Design review of an antibody Fv against a TNase-like protein

The target is a TNase-like domain-containing protein from Alphaproteobacteria, possibly one domain of the full protein.

Target sequence: MVLRIIYISLLLTTYVSADIKIRKQNDLYCYDGDTCYVTYKGKNDKVRLLELDTPEISNPKCEQEYALGIDARNFVNNLISEGVSIKFKTEYNRDFFGRILSYIIVDGENVSKKMVSNGLGVIYDRSNKKDWCE

Starting Fv, with heavy (H:) and light (L:) chains each numbered sequentially: VH: EVQLQQSGAELVKPGASVKLSCKASGYTFTDYVMHWVKQRPGQGLEWIGLIDPESGFTYYNEKFKTRATLTVDKSSSTAYMQLSSLTSEDSAVYYCARSDPFTPNEYFDVWGTGTTVTVSS VL: QIVLTQSPALMAASPGEKVTITCSVSSSVSTSSLHWYQQKSETSPKPWIYGTSNLASGVPIRFSGSGSGTSYSLTISSLEAEDAATYYCQQYYKLPSTFGGGTKLEIK

Nothing here has been measured, and every structure and effect on binding comes from a structure prediction model.

The H:P101F mutant should bind the target far less avidly than the parent sequence, at this point the starting Fv. H:Pro101, in CDR-H3, only grazes the target's Tyr31 and Arg73, yet with phenylalanine the model cannot place the Fv reliably. So little contact hardly explains the loss. Proline may hold the loop in shape, or the larger ring may not fit.

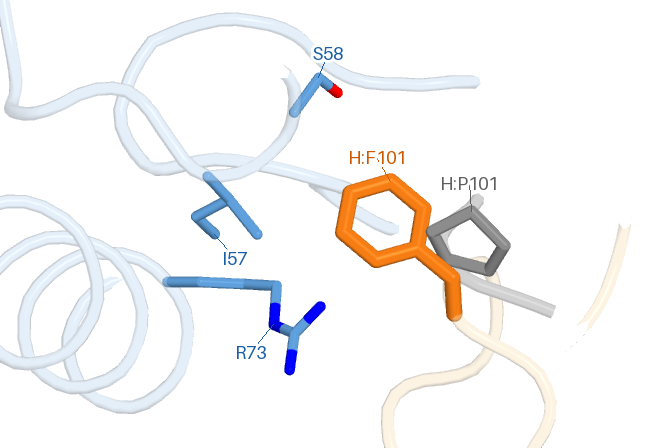
H:P101F near Ile57, Ser58 and Arg73, with the old side chain in gray, the new one in orange and target residues in blue. Throughout, dashed lines are the polar contacts of just the one model drawn; the text goes by what most predictions agree on, which may be fewer bonds.

Between H:T103E and the parent sequence, the predicted advantage goes to the parent by a wide margin. H:Thr103, also in CDR-H3, hydrogen bonds to the target's Arg73 through its backbone, and the mutant has no dependable binding mode. Glutamate keeps the same backbone atoms, so the cause is unclear, but a negative charge may suit this spot poorly even with an arginine nearby.

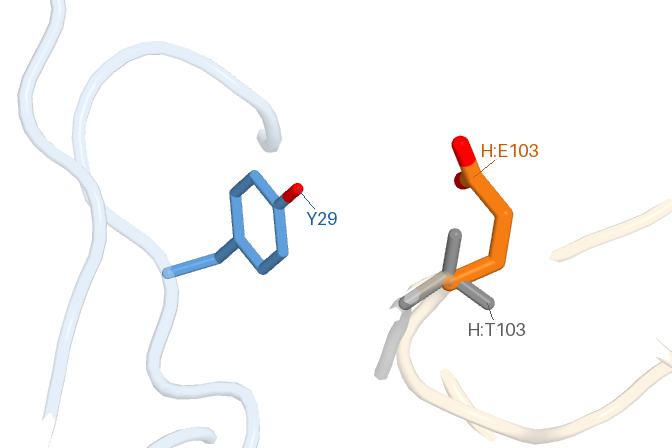
H:T103E with the target's Tyr29.

The L:Y92G substitution is thought to leave the Fv much less able to bind. L:Tyr92, in CDR-L3, hydrogen bonds to Tyr66 on the target's helical face, and with glycine the complex becomes uncertain. Removing the side chain takes away both the hydroxyl and the ring that positions it, and probably loosens the loop as well.

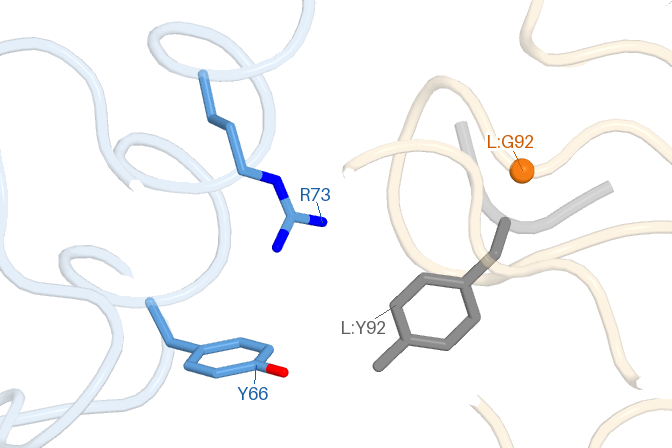
L:Y92G with the target's Tyr66 and Arg73.

Applied to the parent sequence, H:Y59L strongly disfavors binding in the model. H:Tyr59 of CDR-H2 lies against the target's Glu63, Tyr66 and Ala67, whereas the leucine mutant finds no convincing fit. Leucine is hydrophobic but shorter and branched, which suggests that this patch needs the reach and flat surface of a ring.

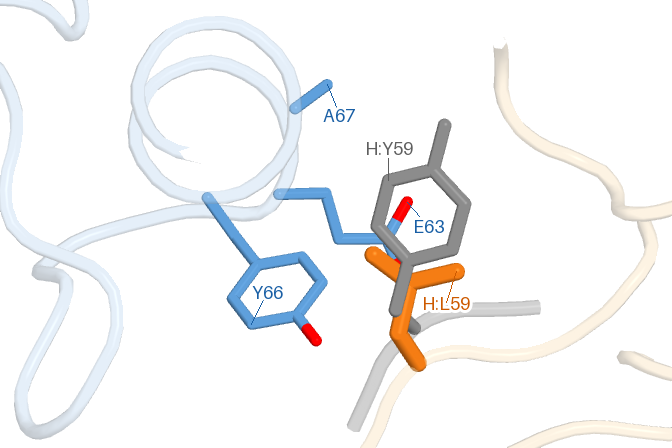
H:Y59L with the target's Glu63, Tyr66 and Ala67.

Per the model, H:E106W probably lowers affinity sharply. H:Glu106, in CDR-H3, rests against the target's Arg73 and forms a salt bridge with it. No trustworthy complex emerges with tryptophan. An indole can stack on arginine, but it cannot balance the charge, and its bulk may be hard to accommodate here.

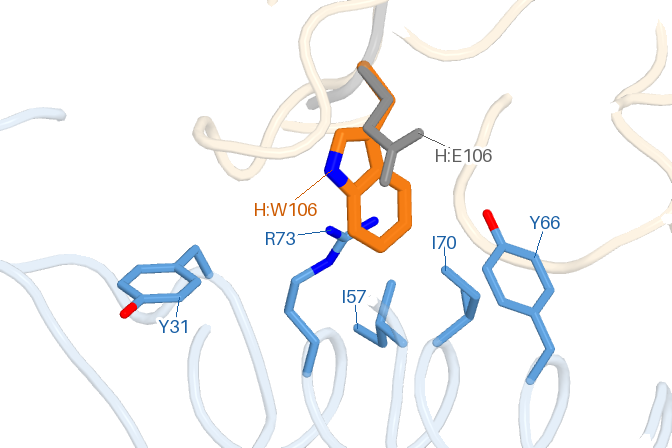
H:E106W overlaid on the parent's pose, with the target's Tyr31, Ile57, Tyr66, Ile70 and Arg73.

The H:F57N mutant should bind much more weakly than the parent sequence. H:Phe57, in CDR-H2, covers the target's Pro60, Cys62, Glu63 and Tyr66, where a loop runs into a helix. With asparagine the placement of the Fv is unresolved. A small polar amide is presumably a poor replacement for a broad nonpolar ring on this surface.

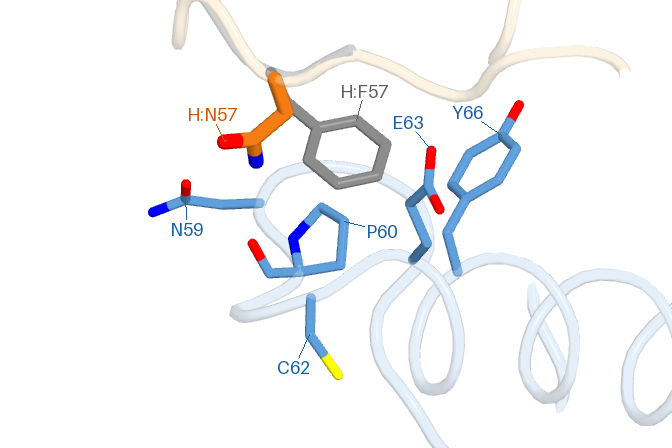
H:F57N overlaid on the parent's pose, with the target's Asn59, Pro60, Cys62, Glu63 and Tyr66.

Between H:P104G and the parent sequence, the predicted advantage goes to the mutant. H:Pro104 in CDR-H3 leans on the target's Tyr29, while glycine makes backbone hydrogen bonds to Tyr29 and Arg73. Elsewhere, H:Phe102 gains a backbone hydrogen bond to the target's Tyr37 and contact with its Ser58, and L:Ser32 comes up against Tyr29. Glycine has the amide hydrogen that proline lacks and much more freedom to bend, which probably lets the loop settle against the target. This mutant becomes the parent sequence.

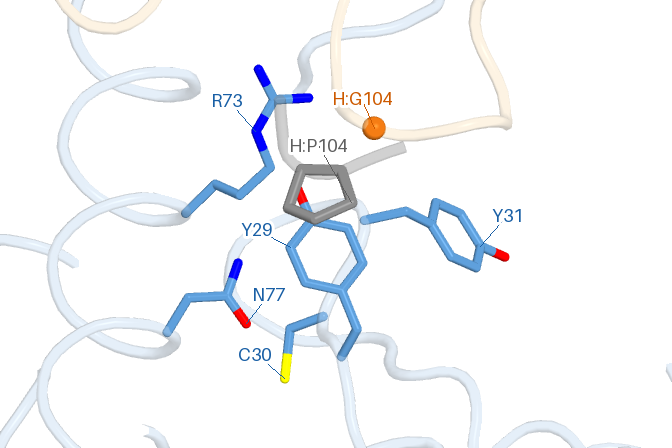
H:P104G with the target's Tyr29, Cys30, Tyr31, Arg73 and Asn77.

The L:Y92N substitution is thought to leave the Fv far less able to bind. The hydrogen bond from L:Tyr92 to the target's Tyr66 is again at stake, and the model settles on no clear arrangement. Asparagine can hydrogen bond but fares badly, as glycine does, so the position appears to need tyrosine's length or aromatic bulk.

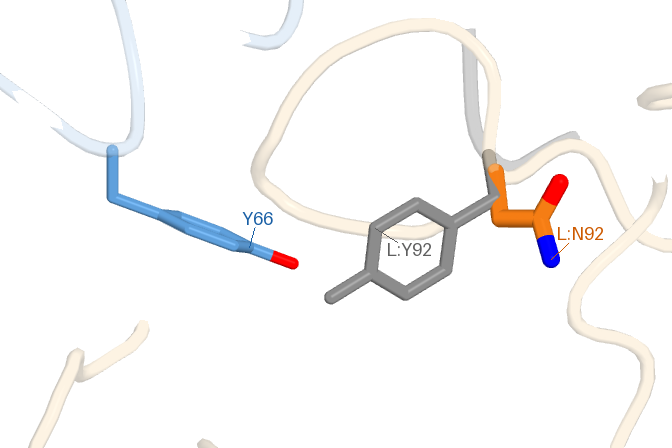
L:Y92N overlaid on the parent's pose, with the target's Tyr66.

Applied to the parent sequence, H:F57V is predicted to disfavor binding heavily. Valine replaces the ring that spans the target's Pro60, Cys62, Glu63 and Tyr66, and the docking becomes unreliable. Taken with the asparagine mutant, this suggests that nonpolar character alone is insufficient and that the side chain must be large enough to cover the patch.

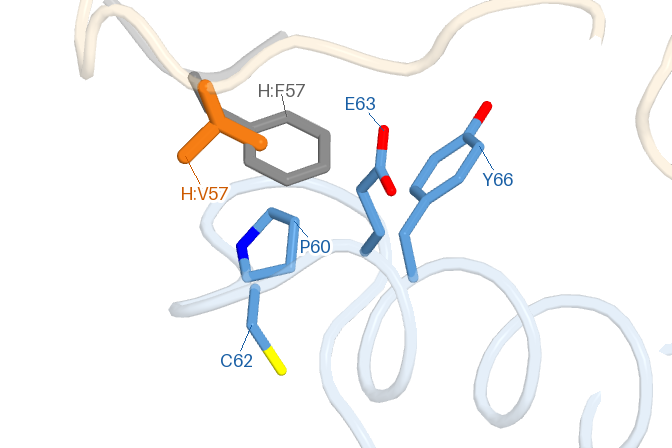
H:F57V overlaid on the parent's pose, with the target's Pro60, Cys62, Glu63 and Tyr66.

Per the model, L:L95T probably causes a large drop in affinity. L:Leu95, in CDR-L3, nestles against the target's Tyr66 and Ala67, and the threonine mutant yields no credible complex. A shorter, more polar side chain likely leaves this hydrophobic spot poorly covered.

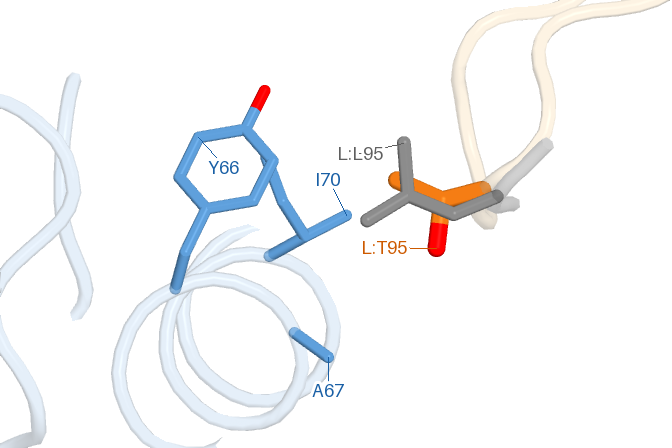
L:L95T with the target's Tyr66, Ala67 and Ile70.

The H:G104P/L:Y93S mutant should bind less avidly than the parent sequence. Restoring proline trades the backbone hydrogen bonds to the target's Tyr29 and Arg73 for simple contact with Tyr29. H:Thr103 resumes its bond to Arg73, while the contacts that H:Phe102 and L:Ser32 gained with glycine disappear. In CDR-L3, serine keeps the backbone bond of L:Tyr93 to the target's Asn74 but loses the close fit against that residue and the hydrogen bond to Asn78. New contacts from H:Glu106 to Arg73 and L:Ser30 to Asn74 do not appear to compensate. The reversal undoes an earlier predicted gain, so the serine's share is unknown.

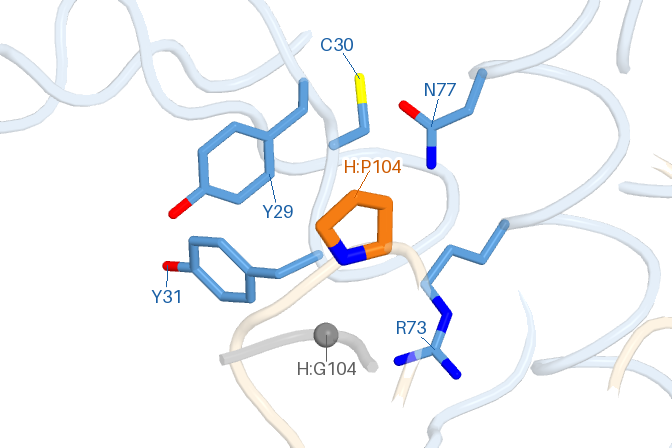
H:G104P with the target's Tyr29, Cys30, Tyr31, Arg73 and Asn77.

Between L:S30Y and the parent sequence, the computed advantage lies heavily with the parent. L:Ser30 in CDR-L1 only brushes the target's Asn78, whereas tyrosine lies across Asn74, Phe75 and Asn78. Meanwhile H:Phe102 loses hold of the target's Tyr37 and Ser58, and H:Gly104 loses its bond to Tyr29. The ring may nudge the Fv out of position, though the contacts alone do not account for so large a decline.

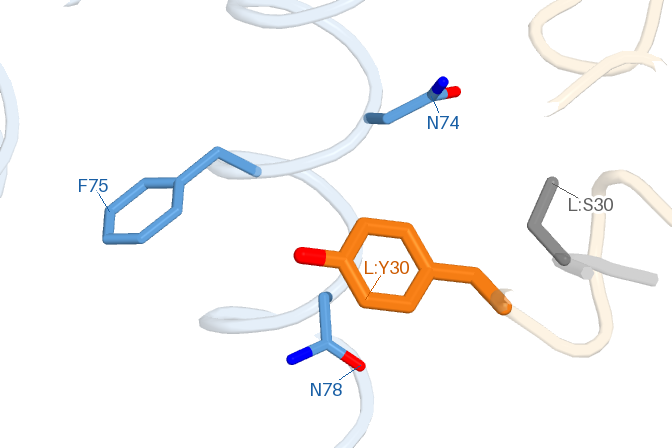
L:S30Y with the target's Asn74, Phe75 and Asn78.

The L:Y93Q substitution is thought to leave the Fv less able to bind. Glutamine retains the backbone bond and side-chain contact with the target's Asn74 but drops the hydrogen bond to Asn78. L:Ser33 and L:Tyr92 gain bonds to Asn74, and L:Tyr92 meets the target's Ile70. However, H:Gly104 and L:Ser32 lose their links to Tyr29, and H:Phe102 its bond to Tyr37. Since neither serine nor glutamine bonds to Asn78, tyrosine's reach is a plausible reason to keep it.

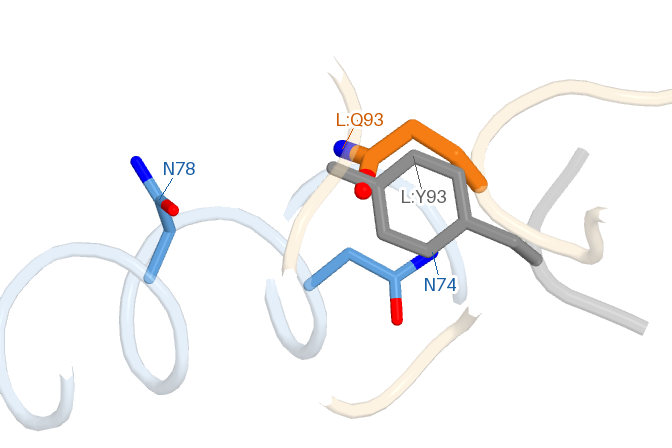
L:Y93Q with the target's Asn74 and Asn78.

Applied to the parent sequence, L:S32R strongly favors binding in the model. L:Ser32 in CDR-L1 touches only the target's Tyr29, but arginine extends along Gln25, Tyr29 and Asn77 and hydrogen bonds to Asn26. Its long chain and polar tip seem well matched to this mix of aromatic and amide side chains. H:Phe102 gains a backbone bond to Tyr29 as H:Gly104 loses its own, and it lets go of Tyr37 and Ser58, so those contacts look dispensable. The substitution is carried forward alongside H:P104G.

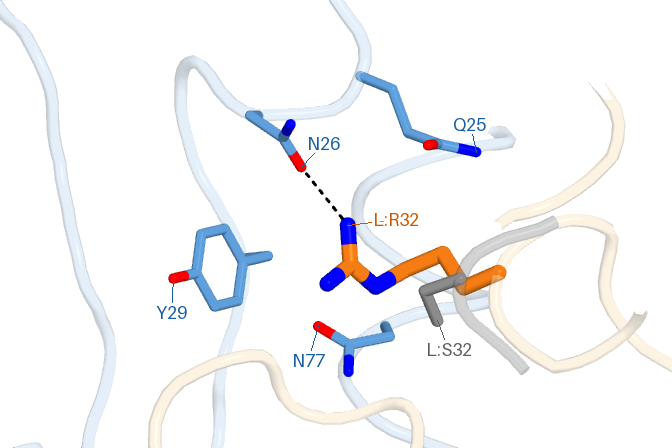
L:S32R with the target's Gln25, Asn26, Tyr29 and Asn77.

Per the model, H:D52N/L:S33T probably boosts affinity. H:Asp52 in CDR-H2 has only marginal contact with the target's Ser58, while asparagine hydrogen bonds to that residue's backbone. L:Thr33 in CDR-L1, like the serine before it, just skims the target's Asn74, and L:Arg32 loses contact with Asn77. An amide can donate a hydrogen bond where a carboxylate cannot, which offers one explanation, but neither substitution is tested alone and the credit cannot be divided. Both enter the parent sequence.

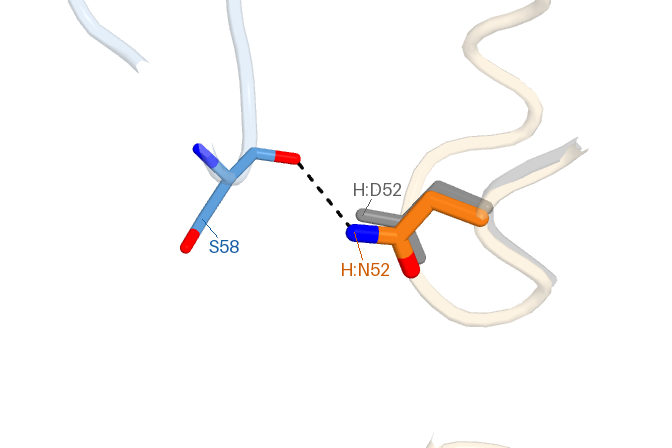
H:D52N with the target's Ser58.

The H:T103R mutant should bind about as well as the parent sequence, which is retained. In this background H:Thr103 makes only glancing contact with the target's Tyr29, and arginine does the same. L:Arg32 regains contact with the target's Asn77 but loses a hydrogen bond to the backbone of Gln25. The side chain at H:103 seems to contribute little here. The earlier predicted loss with glutamate could reflect its charge or the proline that then sat next to it.

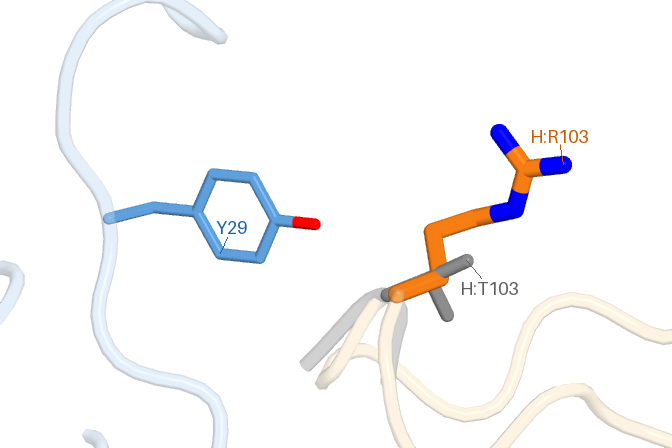
H:T103R with the target's Tyr29.

Between L:G51S/L:L95R and the parent sequence, the predicted advantage goes overwhelmingly to the parent. L:Gly51 in CDR-L2 makes a backbone hydrogen bond to the target's Gln25, and L:Leu95 sits against Tyr66 and Ala67. The double mutant cannot be positioned with any certainty. A charge at that hydrophobic spot could be costly, in keeping with the threonine result, but serine could also crowd a place suited to glycine. Either or both may be responsible.

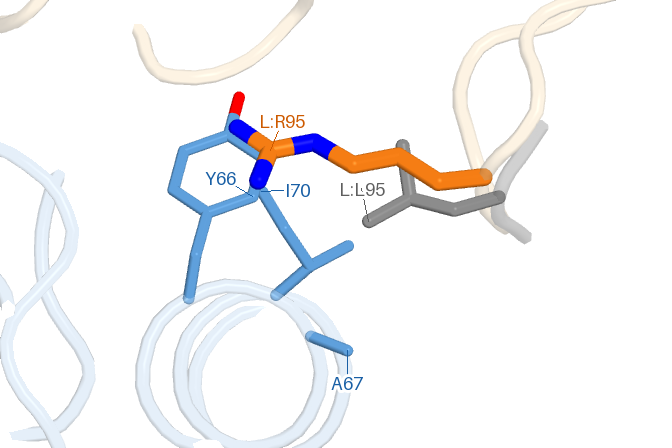
L:L95R overlaid on the parent's pose, with the target's Tyr66, Ala67 and Ile70.

The best design overall carries H:D52N/H:P104G/L:S32R/L:S33T. It is predicted to bind far better than the starting Fv, and the model is confident in its interface.

Final Fv: VH: EVQLQQSGAELVKPGASVKLSCKASGYTFTDYVMHWVKQRPGQGLEWIGLINPESGFTYYNEKFKTRATLTVDKSSSTAYMQLSSLTSEDSAVYYCARSDPFTGNEYFDVWGTGTTVTVSS VL: QIVLTQSPALMAASPGEKVTITCSVSSSVSTRTLHWYQQKSETSPKPWIYGTSNLASGVPIRFSGSGSGTSYSLTISSLEAEDAATYYCQQYYKLPSTFGGGTKLEIK

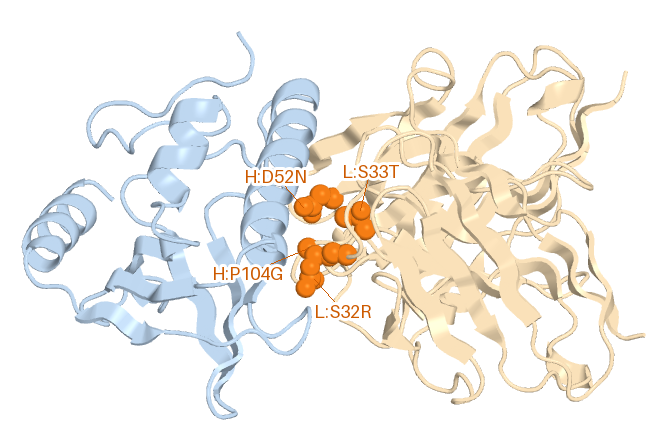
The whole final complex, with the target in pale blue, the Fv in pale orange and side chains that differ from the start as orange spheres.

The predictions favor a binder that surrounds the target's Tyr66 with aromatic and hydrophobic side chains: H:Phe57, H:Tyr59 and L:Leu95 for close packing, and L:Tyr92 for a hydrogen bond. H:Leu50 adds to this cluster, though it is untested. Along the same helical face, they favor an acid at H:106 opposite Arg73 and tyrosine at L:93 to reach Asn74 and Asn78. Salt bridges from H:Lys65 to the target's Glu63 and from L:Lys94 to its Asp71 are present in both the starting and final models but are also untested.

The modelled gains come around the target's Gln25, Asn26, Tyr29, Ser58 and Arg73. They favor a long hydrogen-bond donor, arginine, at L:32 and a flexible glycine at H:104, with proline retained at H:101. Asparagine at H:52 and threonine at L:33 are supported only as a pair.

The predictions argue against smaller or more polar replacements for the residues around Tyr66, and against bulky rings at H:101, H:106 or L:30. Glutamate at H:103 is also best avoided, as is L:G51S combined with L:L95R.